Mutating a minibinder against a Brevundimonas BLUF domain protein

A threonine on one of the target's helices marks this site, with tyrosines and a valine from the starting binder gathered around it. Beside it runs a strip of leucine, valine and alanine side chains, bordered by aspartates and an exposed loop. The target is a BLUF domain-containing protein from Brevundimonas sp., and the design is a 63-residue minibinder.

Target sequence: MTDLLRTVFVCKTAAAVGATTLSVAQILGASDRNNRRDHLTSIMLFHAGQVLQAVEGQRGDLDRLLTRLREDGRIQTLKVLATTPIPHRRFAAPAALCGLSDASVARRLDGRALDDLTAAEAEDMLASCIVAPAEAA

Starting binder sequence: MKEKQKEIIQKYRKYFPKSVLEYYVKKFNENPEEVKKVKDEEYDDEEFKKRAKEVVEELEKLQ

A model of the two together, with the target as the first chain:
């Protein structure tokens, strides 16, 4: 029996972590490796030192991921917005990058931070990440 | 994405996941001066930094 879940959460990173090009690349690379190992698929959106993510997998693997993130010194806060049972995976890659341009994300946020979003708003943002073509920026 | 940028992605896929390379290209198109800072940043993983610097330099050559 496979119990697939999708957890949507926001991380706020320490200082320049997640705000610089190198640090975002490092986070993407580490997420790809760790999620591939742990049979997780995900999509990630980086904005202003915060990371909005939706991650899919089995409960045990998701719980281990969240535990690792809460213990990561580079992460100041982790806010879980929703956890939902799902019949099948929506994401194909271990760590996909949101297809929205930085300008589109900023416009949708309208001066708010990612951790100001409600669960419904965050899910709408991530749904837009999937539908938007990567080259649309 | 330009065809030459896709060639850079294919060249470096052995060192980085596709999402990382797409991120470098995306950020280079949006704000190349921020991406160029990668070459000067301190970082504990020397191999990652070396290959990241190479990707940025290849993108710069296309300008």
């Amino acid at each position: 029996m496979t119990d697939l879940l999708r957890t949507v959460f926001v991380c706020k990173t320490a200082a320049a972590v997640g705000a610089t090009t190198l640090s975002v690349a490092q986070i993407l690379g580490a997420s790809d490796r760790n999620n591939r190992r742990d049979h997780l698929t995900s999509i990630m959106l980086f904005h202003a030192g915060q990371v909005l993510q939706a991650v899919e997998g089995q409960r045990g693997d998701l719980d281990r991921l969240l535990t690792r993130l809460r213990e990561d010194g580079r992460i100041q806060t982790l806010k879980v917005l929703a956890t939902t049972p799902i019949p099948h995976r929506r994401f194909a890659a271990p760590a996909a990058l949101c297809g929205l341009s930085d300008a589109s994300v900023a416009r949708r946020l309208d001066g708010r931070a990612l951790d100001d979003l409600t669960a419904a708003e965050a899910e709408d943002m991530l749904a837009s990440c999937i539908v938007a073509p990567a080259e649309a920026a | 994405m330009k065809e030459k940028q896709k060639e850079i992605i294919q060249k470096y896929r052995k060192y980085f996941p596709k999402s990382v390379l797409e991120y470098y290209v995306k950020k280079f198109n949006e704000n190349p001066e921020e991406v160029k800072k990668v070459k000067d940043e301190e970082y504990d993983d020397e191999e990652f930094k070396k290959r990241a610097k190479e990707v940025v330099e290849e993108l710069e050559k296309l300008q």

All structures and effects on binding described here are computed with a model, not measured.

At the outset, binder helix 2 lays Val20, Tyr23 and Tyr24 along the target helix between Thr21 and Leu28, while its polar residues reach target Ala95, Leu100 and Asp102. Farther along the binder, Val38, Glu41, Tyr43 and Phe48 surround target Leu22. Each trial mutates the parent sequence, meaning the best design so far, and is compared with it.

Trial 1. V35I, in binder helix 3, leaves predicted affinity about the same. Valine only grazes target Thr21, and isoleucine does no more despite its extra carbon. The starting design remains the parent sequence.

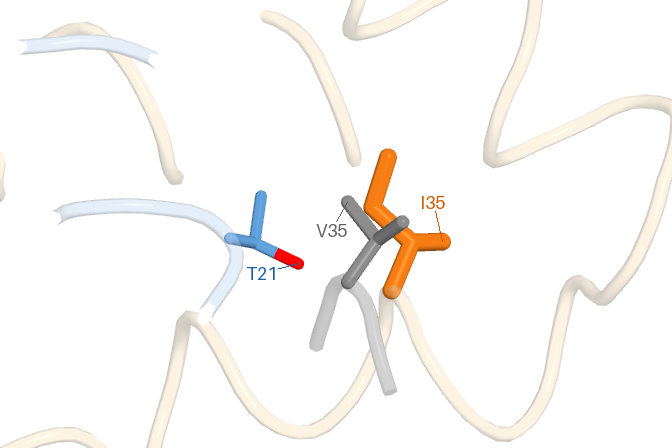
V35I beside target Thr21, with the old side chain in gray, the new one in orange and the target in blue. Each close-up shows one of several predicted models, with close polar atoms joined by dashes; some don't hold up in repeat predictions, and the text doesn't count them.

Trial 2. With E41D, in a binder loop, predicted affinity decreases. Aspartate rests against target Leu22 as glutamate does, but binder Tyr43 loses its hydrogen bond to target Gln26. The charge is unchanged, so the shorter side chain may alter how the loop sits. Glu41 stays.

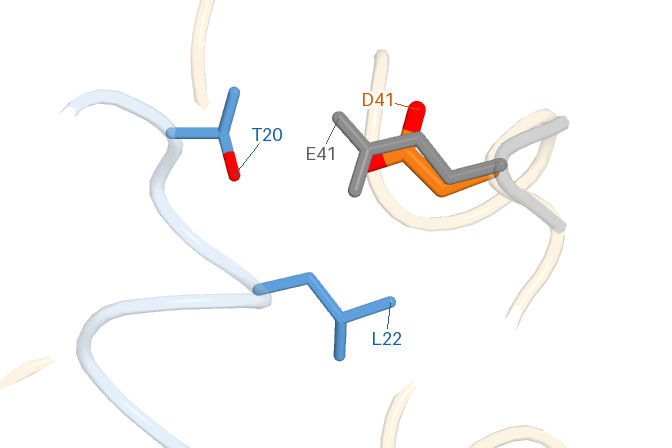
E41D with target Thr20 and Leu22.

Trial 3. V20L, in binder helix 2, lowers predicted affinity sharply. Valine fits against target Ala25 and Leu28, whereas the leucine variant cannot be placed reliably on the target. Both residues are hydrophobic, which suggests that the space suits a compact side chain and cannot take a longer one. Val20 is kept.

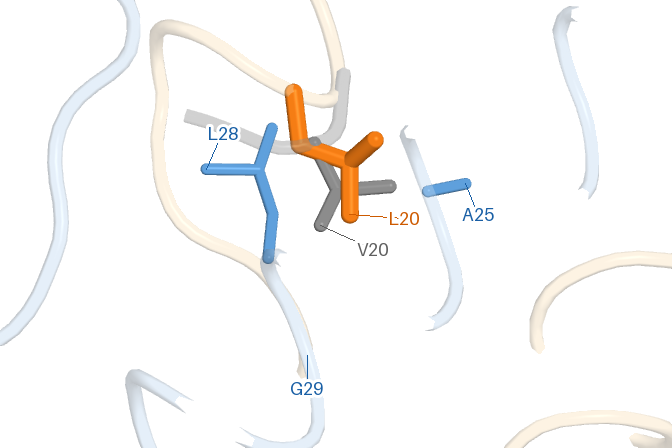
V20L with target Ala25, Leu28 and Gly29.

Trial 4. After F48Y, in binder helix 4, predicted affinity is essentially unchanged. Phenylalanine lies against target Leu22, Ala25 and Gln26, while the more polar tyrosine keeps only Gln26. The ring's hydrophobic contacts may therefore contribute little. The mutation is not carried forward.

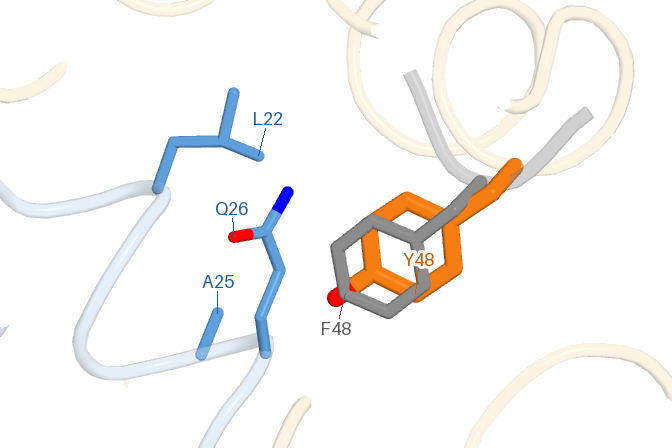
F48Y with target Leu22, Ala25 and Gln26.

Trial 5. V35L, in binder helix 3, increases predicted affinity. Leucine brushes target Thr21 as lightly as valine does, and binder Val38 loses contact with target Leu22, so the contacts do not explain the gain. Leucine generally suits a helix better than the beta-branched valine and isoleucine, and it may steady helix 3. V35L enters the parent sequence.

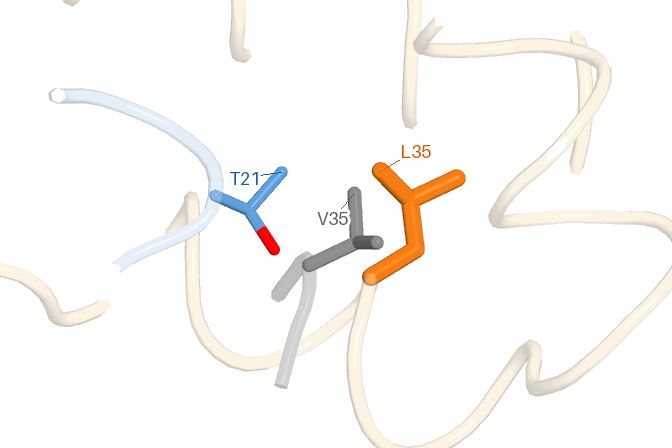
V35L beside target Thr21.

Trial 6. For E34A/D45S, in binder helix 3 and the following loop, predicted affinity is lower. Alanine gives up glutamate's faint contact with target Thr21, and position 45 has no lasting target contact either way. Binder Ser19 gains contact with target Ala96, but binder Tyr23 parts from target Leu97, binder Glu30 from target Ser101, and binder Tyr43 loses its hydrogen bond to target Gln26. The effect seems indirect and cannot be assigned to one mutation. Neither is kept.

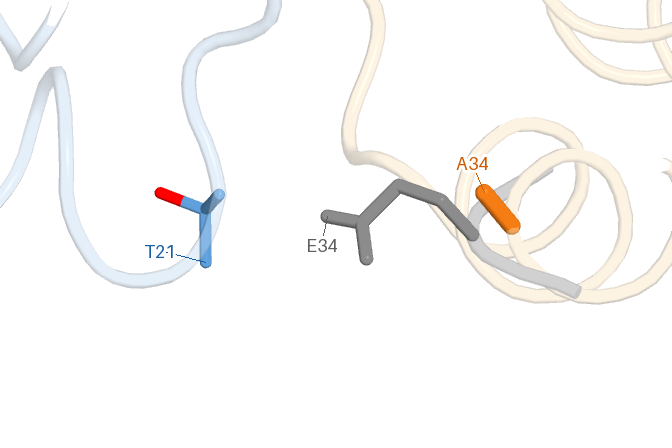
E34A beside target Thr21.

Trial 7. Predicted affinity decreases steeply with E34K, in binder helix 3. The light contact with target Thr21 disappears, and binder Glu30 loses both its contact with target Ser101 and its hydrogen bond to the backbone of target Asp102. One possibility is that a positive charge nearby draws Glu30 away from the target. The parent sequence retains Glu34.

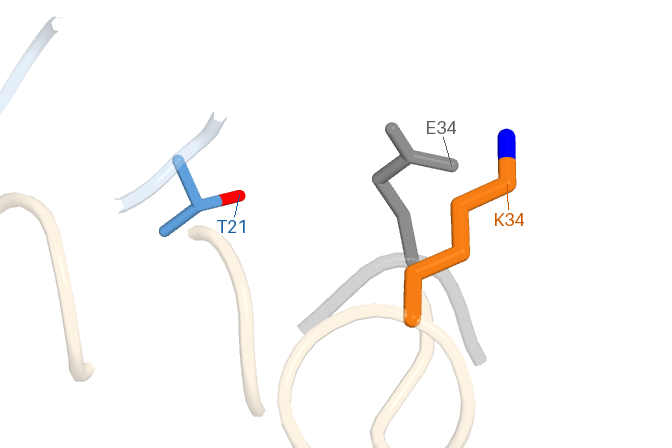
E34K beside target Thr21.

Trial 8. With F48Q, in binder helix 4, predicted affinity is higher. The ring's contacts with target Leu22, Ala25 and Gln26 vanish, and glutamine makes no persistent ones of its own. Elsewhere, binder Lys27 settles against target Thr21 and binder Val38 returns to target Leu22, although binder Lys26 loses its hydrogen bond to the backbone of target Leu100. Removing the bulky ring, which tyrosine preserves, may let the rest of the binder seat better. F48Q joins V35L in the parent sequence.

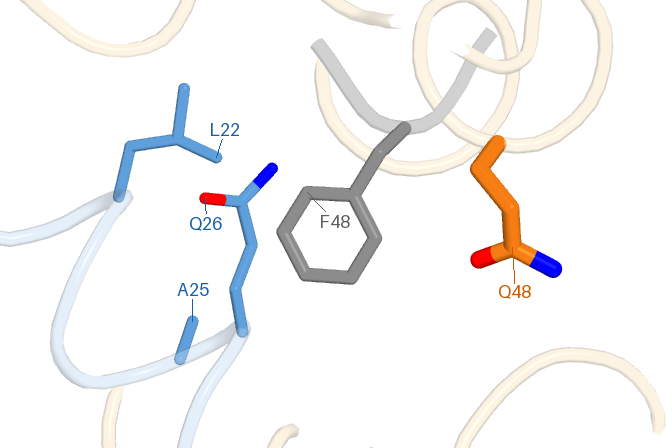
F48Q with target Leu22, Ala25 and Gln26.

Trial 9. E22V, in binder helix 2, decreases predicted affinity. Either side chain only skims target Leu97, and binder Lys26 even recovers its hydrogen bond to the backbone of target Leu100, so the contacts offer no clear cause. Valine is hydrophobic and a weaker helix former, and it may suit this peripheral position poorly. Glu22 stays.

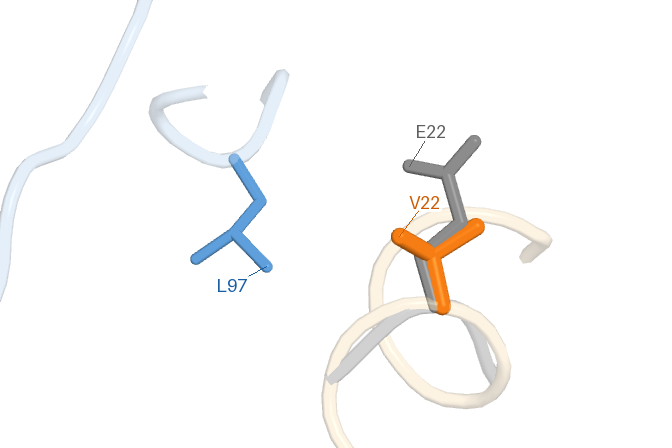
E22V beside target Leu97.

Trial 10. Predicted affinity increases with Y23F/K27R, both in binder helix 2. Phenylalanine keeps the tyrosine's contacts with target Thr21, Val24, Ala25, Leu28 and Leu97, so the hydroxyl appears unnecessary on this largely nonpolar patch. Arginine lies against target Thr21 as lysine does and adds a hydrogen bond to it. Binder Lys26 regains its bond to the backbone of target Leu100, while binder Val38 leaves target Leu22. Either the less polar ring or the added hydrogen bonding could account for the gain, since neither mutation is tested alone. Both pass into the parent sequence.

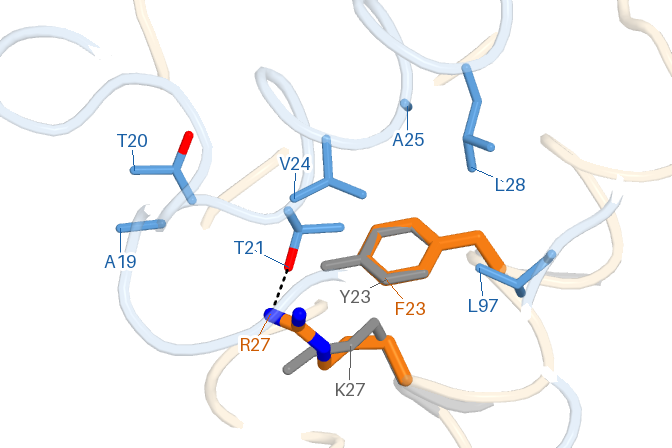
Y23F/K27R with target Ala19, Thr20, Thr21, Val24, Ala25, Leu28 and Leu97.

Trial 11. S19Q, early in binder helix 2, makes predicted affinity much lower. Serine forms a hydrogen bond to the backbone of target Ala95. Glutamine keeps it and also reaches target Asp32, resting against it and forming another. These contacts do not account for the loss, though fitting a long, flexible side chain where a small one suffices may be costly. Ser19 is retained.

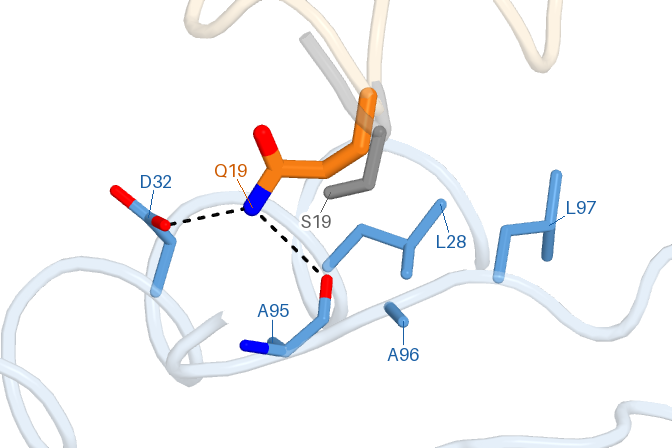
S19Q with target Leu28, Asp32, Ala95, Ala96 and Leu97.

Trial 12. E34A/L35Q, in binder helix 3, brings a large decrease in predicted affinity. Binder Glu34 grazes target Ala19, Thr20 and Thr21, whereas alanine grazes only Thr21, and position 35 stays in slight contact with that threonine. Binder Lys26 loses the salt bridge it makes to target Asp102 in the parent sequence and gains a hydrogen bond to the backbone of target Cys98. Helix 3 may help to position the polar contacts of helix 2, but the share of each mutation is unknown. Both are discarded.

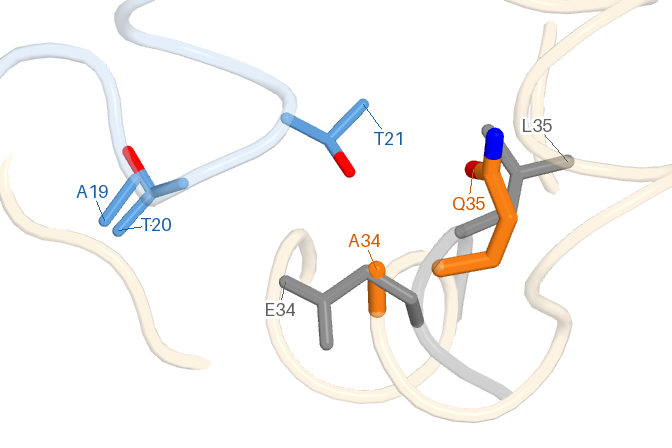
E34A/L35Q with target Ala19, Thr20 and Thr21.

Trial 13. With E30M, in binder helix 2, predicted affinity is far lower. Glutamate sits against target Ser101 and Asp102 and forms a hydrogen bond to the Asp102 backbone, despite the neighboring negative charge. Methionine holds no stable contact, and the binder shifts. In the new position, binder Phe28 meets target Thr21, binder Asp40 forms a salt bridge with target Arg36, and the backbone of binder Tyr43 bonds to target Arg33. Meanwhile, binder Tyr24 and Val38 leave target Thr21, and binder Lys26 loses its salt bridge to target Asp102. The glutamate's anchoring role apparently outweighs any repulsion, and Glu30 stays.

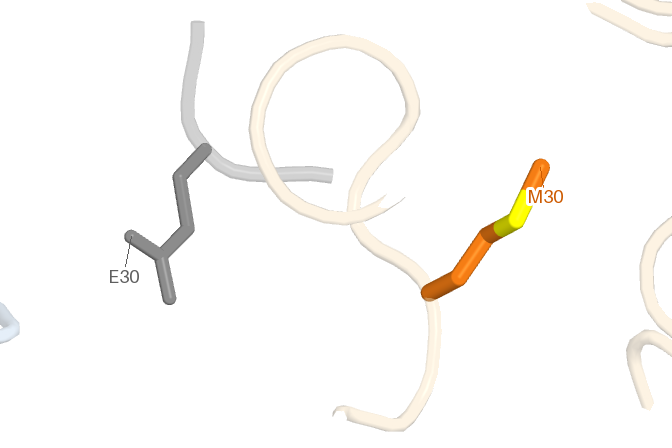
E30M, with the old binder laid onto the new pose and no target residue near enough to be drawn.

Trial 14. V20I/L35F, in binder helices 2 and 3, greatly decreases predicted affinity. In the parent sequence, Val20 rests on target Leu28 and Leu35 just reaches target Thr21. The variant has no dependable bound arrangement from which to read contacts. Crowding at position 20 would agree with the V20L result, but the ring at position 35 could also be responsible. The parent sequence is unchanged.

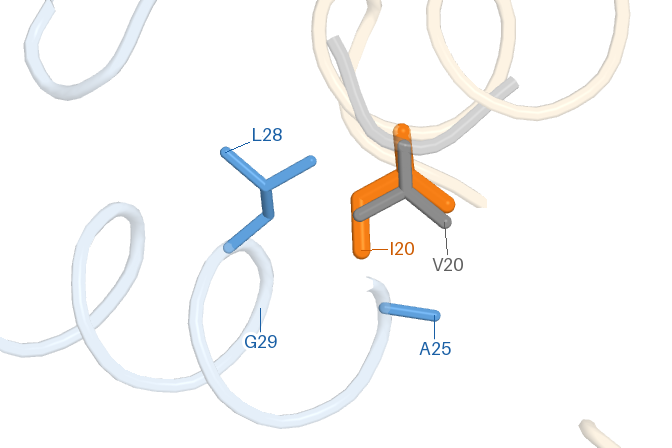
V20I with target Ala25, Leu28 and Gly29.

Trial 15. For E41Q/E42A, in the binder loop after helix 3, predicted affinity is lower. Position 41 still lies against target Leu22 and position 42 still skims it, but binder Tyr43 loses contact with target Gln26. As with E41D, a change in this loop comes with a lost Tyr43 interaction, which hints that the loop's shape matters. The two mutations cannot be separated, and neither is adopted.

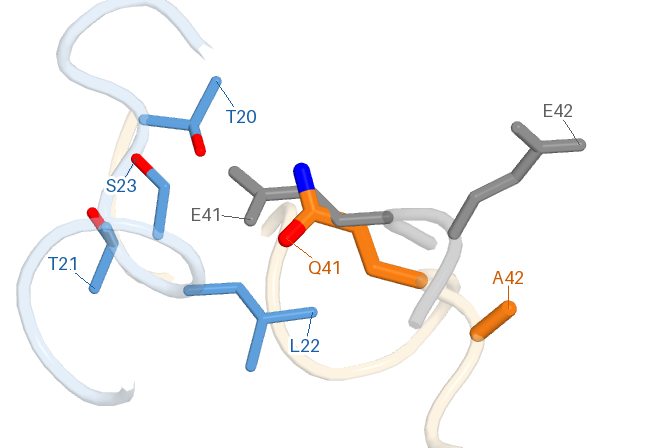
E41Q/E42A with target Thr20, Thr21, Leu22 and Ser23.

Trial 16. Predicted affinity holds roughly level with E22R, in binder helix 2. Glutamate only brushes target Leu97, whereas arginine extends to target Glu135 and forms a salt bridge. Exposed salt bridges often yield little because water competes for both charges. Taken with E22V, this suggests that the position accepts a long, helix-friendly side chain of either charge. The parent sequence keeps Glu22.

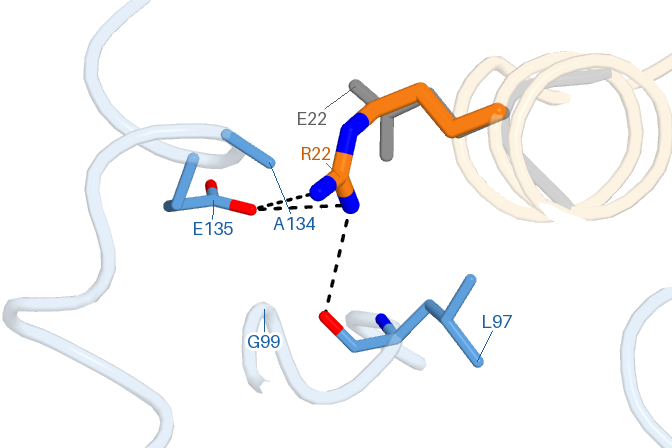
E22R with target Leu97, Gly99, Ala134 and Glu135.

Trial 17. With P17K/E30R, in the loop before binder helix 2 and in the helix itself, predicted affinity decreases sharply. In the parent sequence, Pro17 rests against target Asp32, and Glu30 engages target Ser101 and Asp102. The variant's placement is too uncertain to assign contacts. Losing the glutamate's hydrogen bond would fit the E30M result, although losing the rigid proline may matter too. Neither mutation is kept.

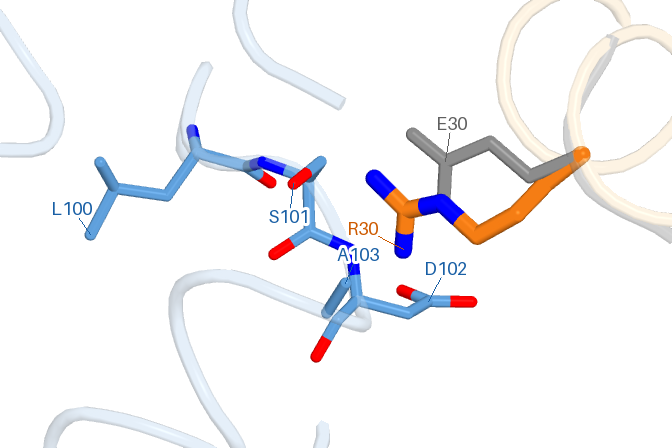
E30R, with the variant laid onto the earlier design's pose beside target Leu100, Ser101, Asp102 and Ala103.

The best design overall is the parent sequence established in trial 10. It carries Y23F/K27R/V35L/F48Q, its predicted affinity is much higher than that of the starting design, and its interface is modelled with confidence.

Final binder sequence: MKEKQKEIIQKYRKYFPKSVLEFYVKRFNENPEELKKVKDEEYDDEEQKKRAKEVVEELEKLQ

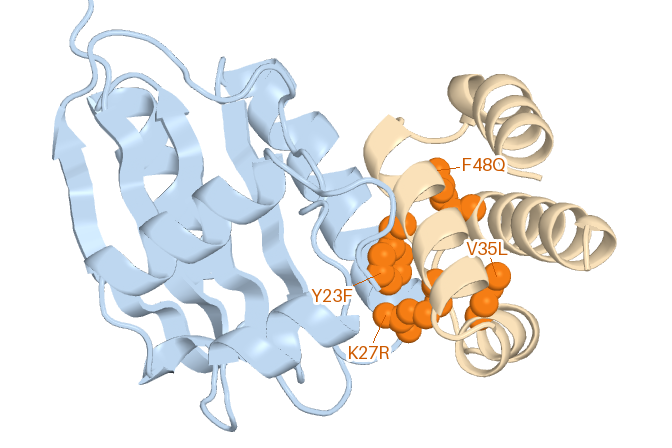
The whole final complex, with the target in pale blue, the binder in pale orange and the side chains that differ from the start as orange spheres.

Against this target, the predictions favor a binder helix with a nonpolar center and polar anchors around it. An aromatic ring at binder position 23 covers target Thr21, Val24, Ala25, Leu28 and Leu97, supported by binder Tyr24 and a compact Val20. Binder Arg27 offers a hydrogen bond to target Thr21 and is favored in combination with Phe23. The target's backbone takes hydrogen bonds from the binder's small Ser19 at Ala95, its long, positive Lys26 at Leu100 and its acidic Glu30 at Asp102. Lys26 also pairs with the charge of that aspartate.

Around this core, the predictions favor a binder with glutamate at 34, leucine at 35 and glutamine in place of an aromatic ring at 48. They also favor leaving the acidic loop intact, with binder Glu41 and Tyr43 against target Leu22. The changes to avoid on the binder are larger side chains at 19 or 20, replacement of Glu30, a charge reversal at 34, valine at 22 and a shorter acid at 41. New polar contacts at the rim, such as those to target Asp32 or Glu135, are not enough on their own to raise predicted affinity.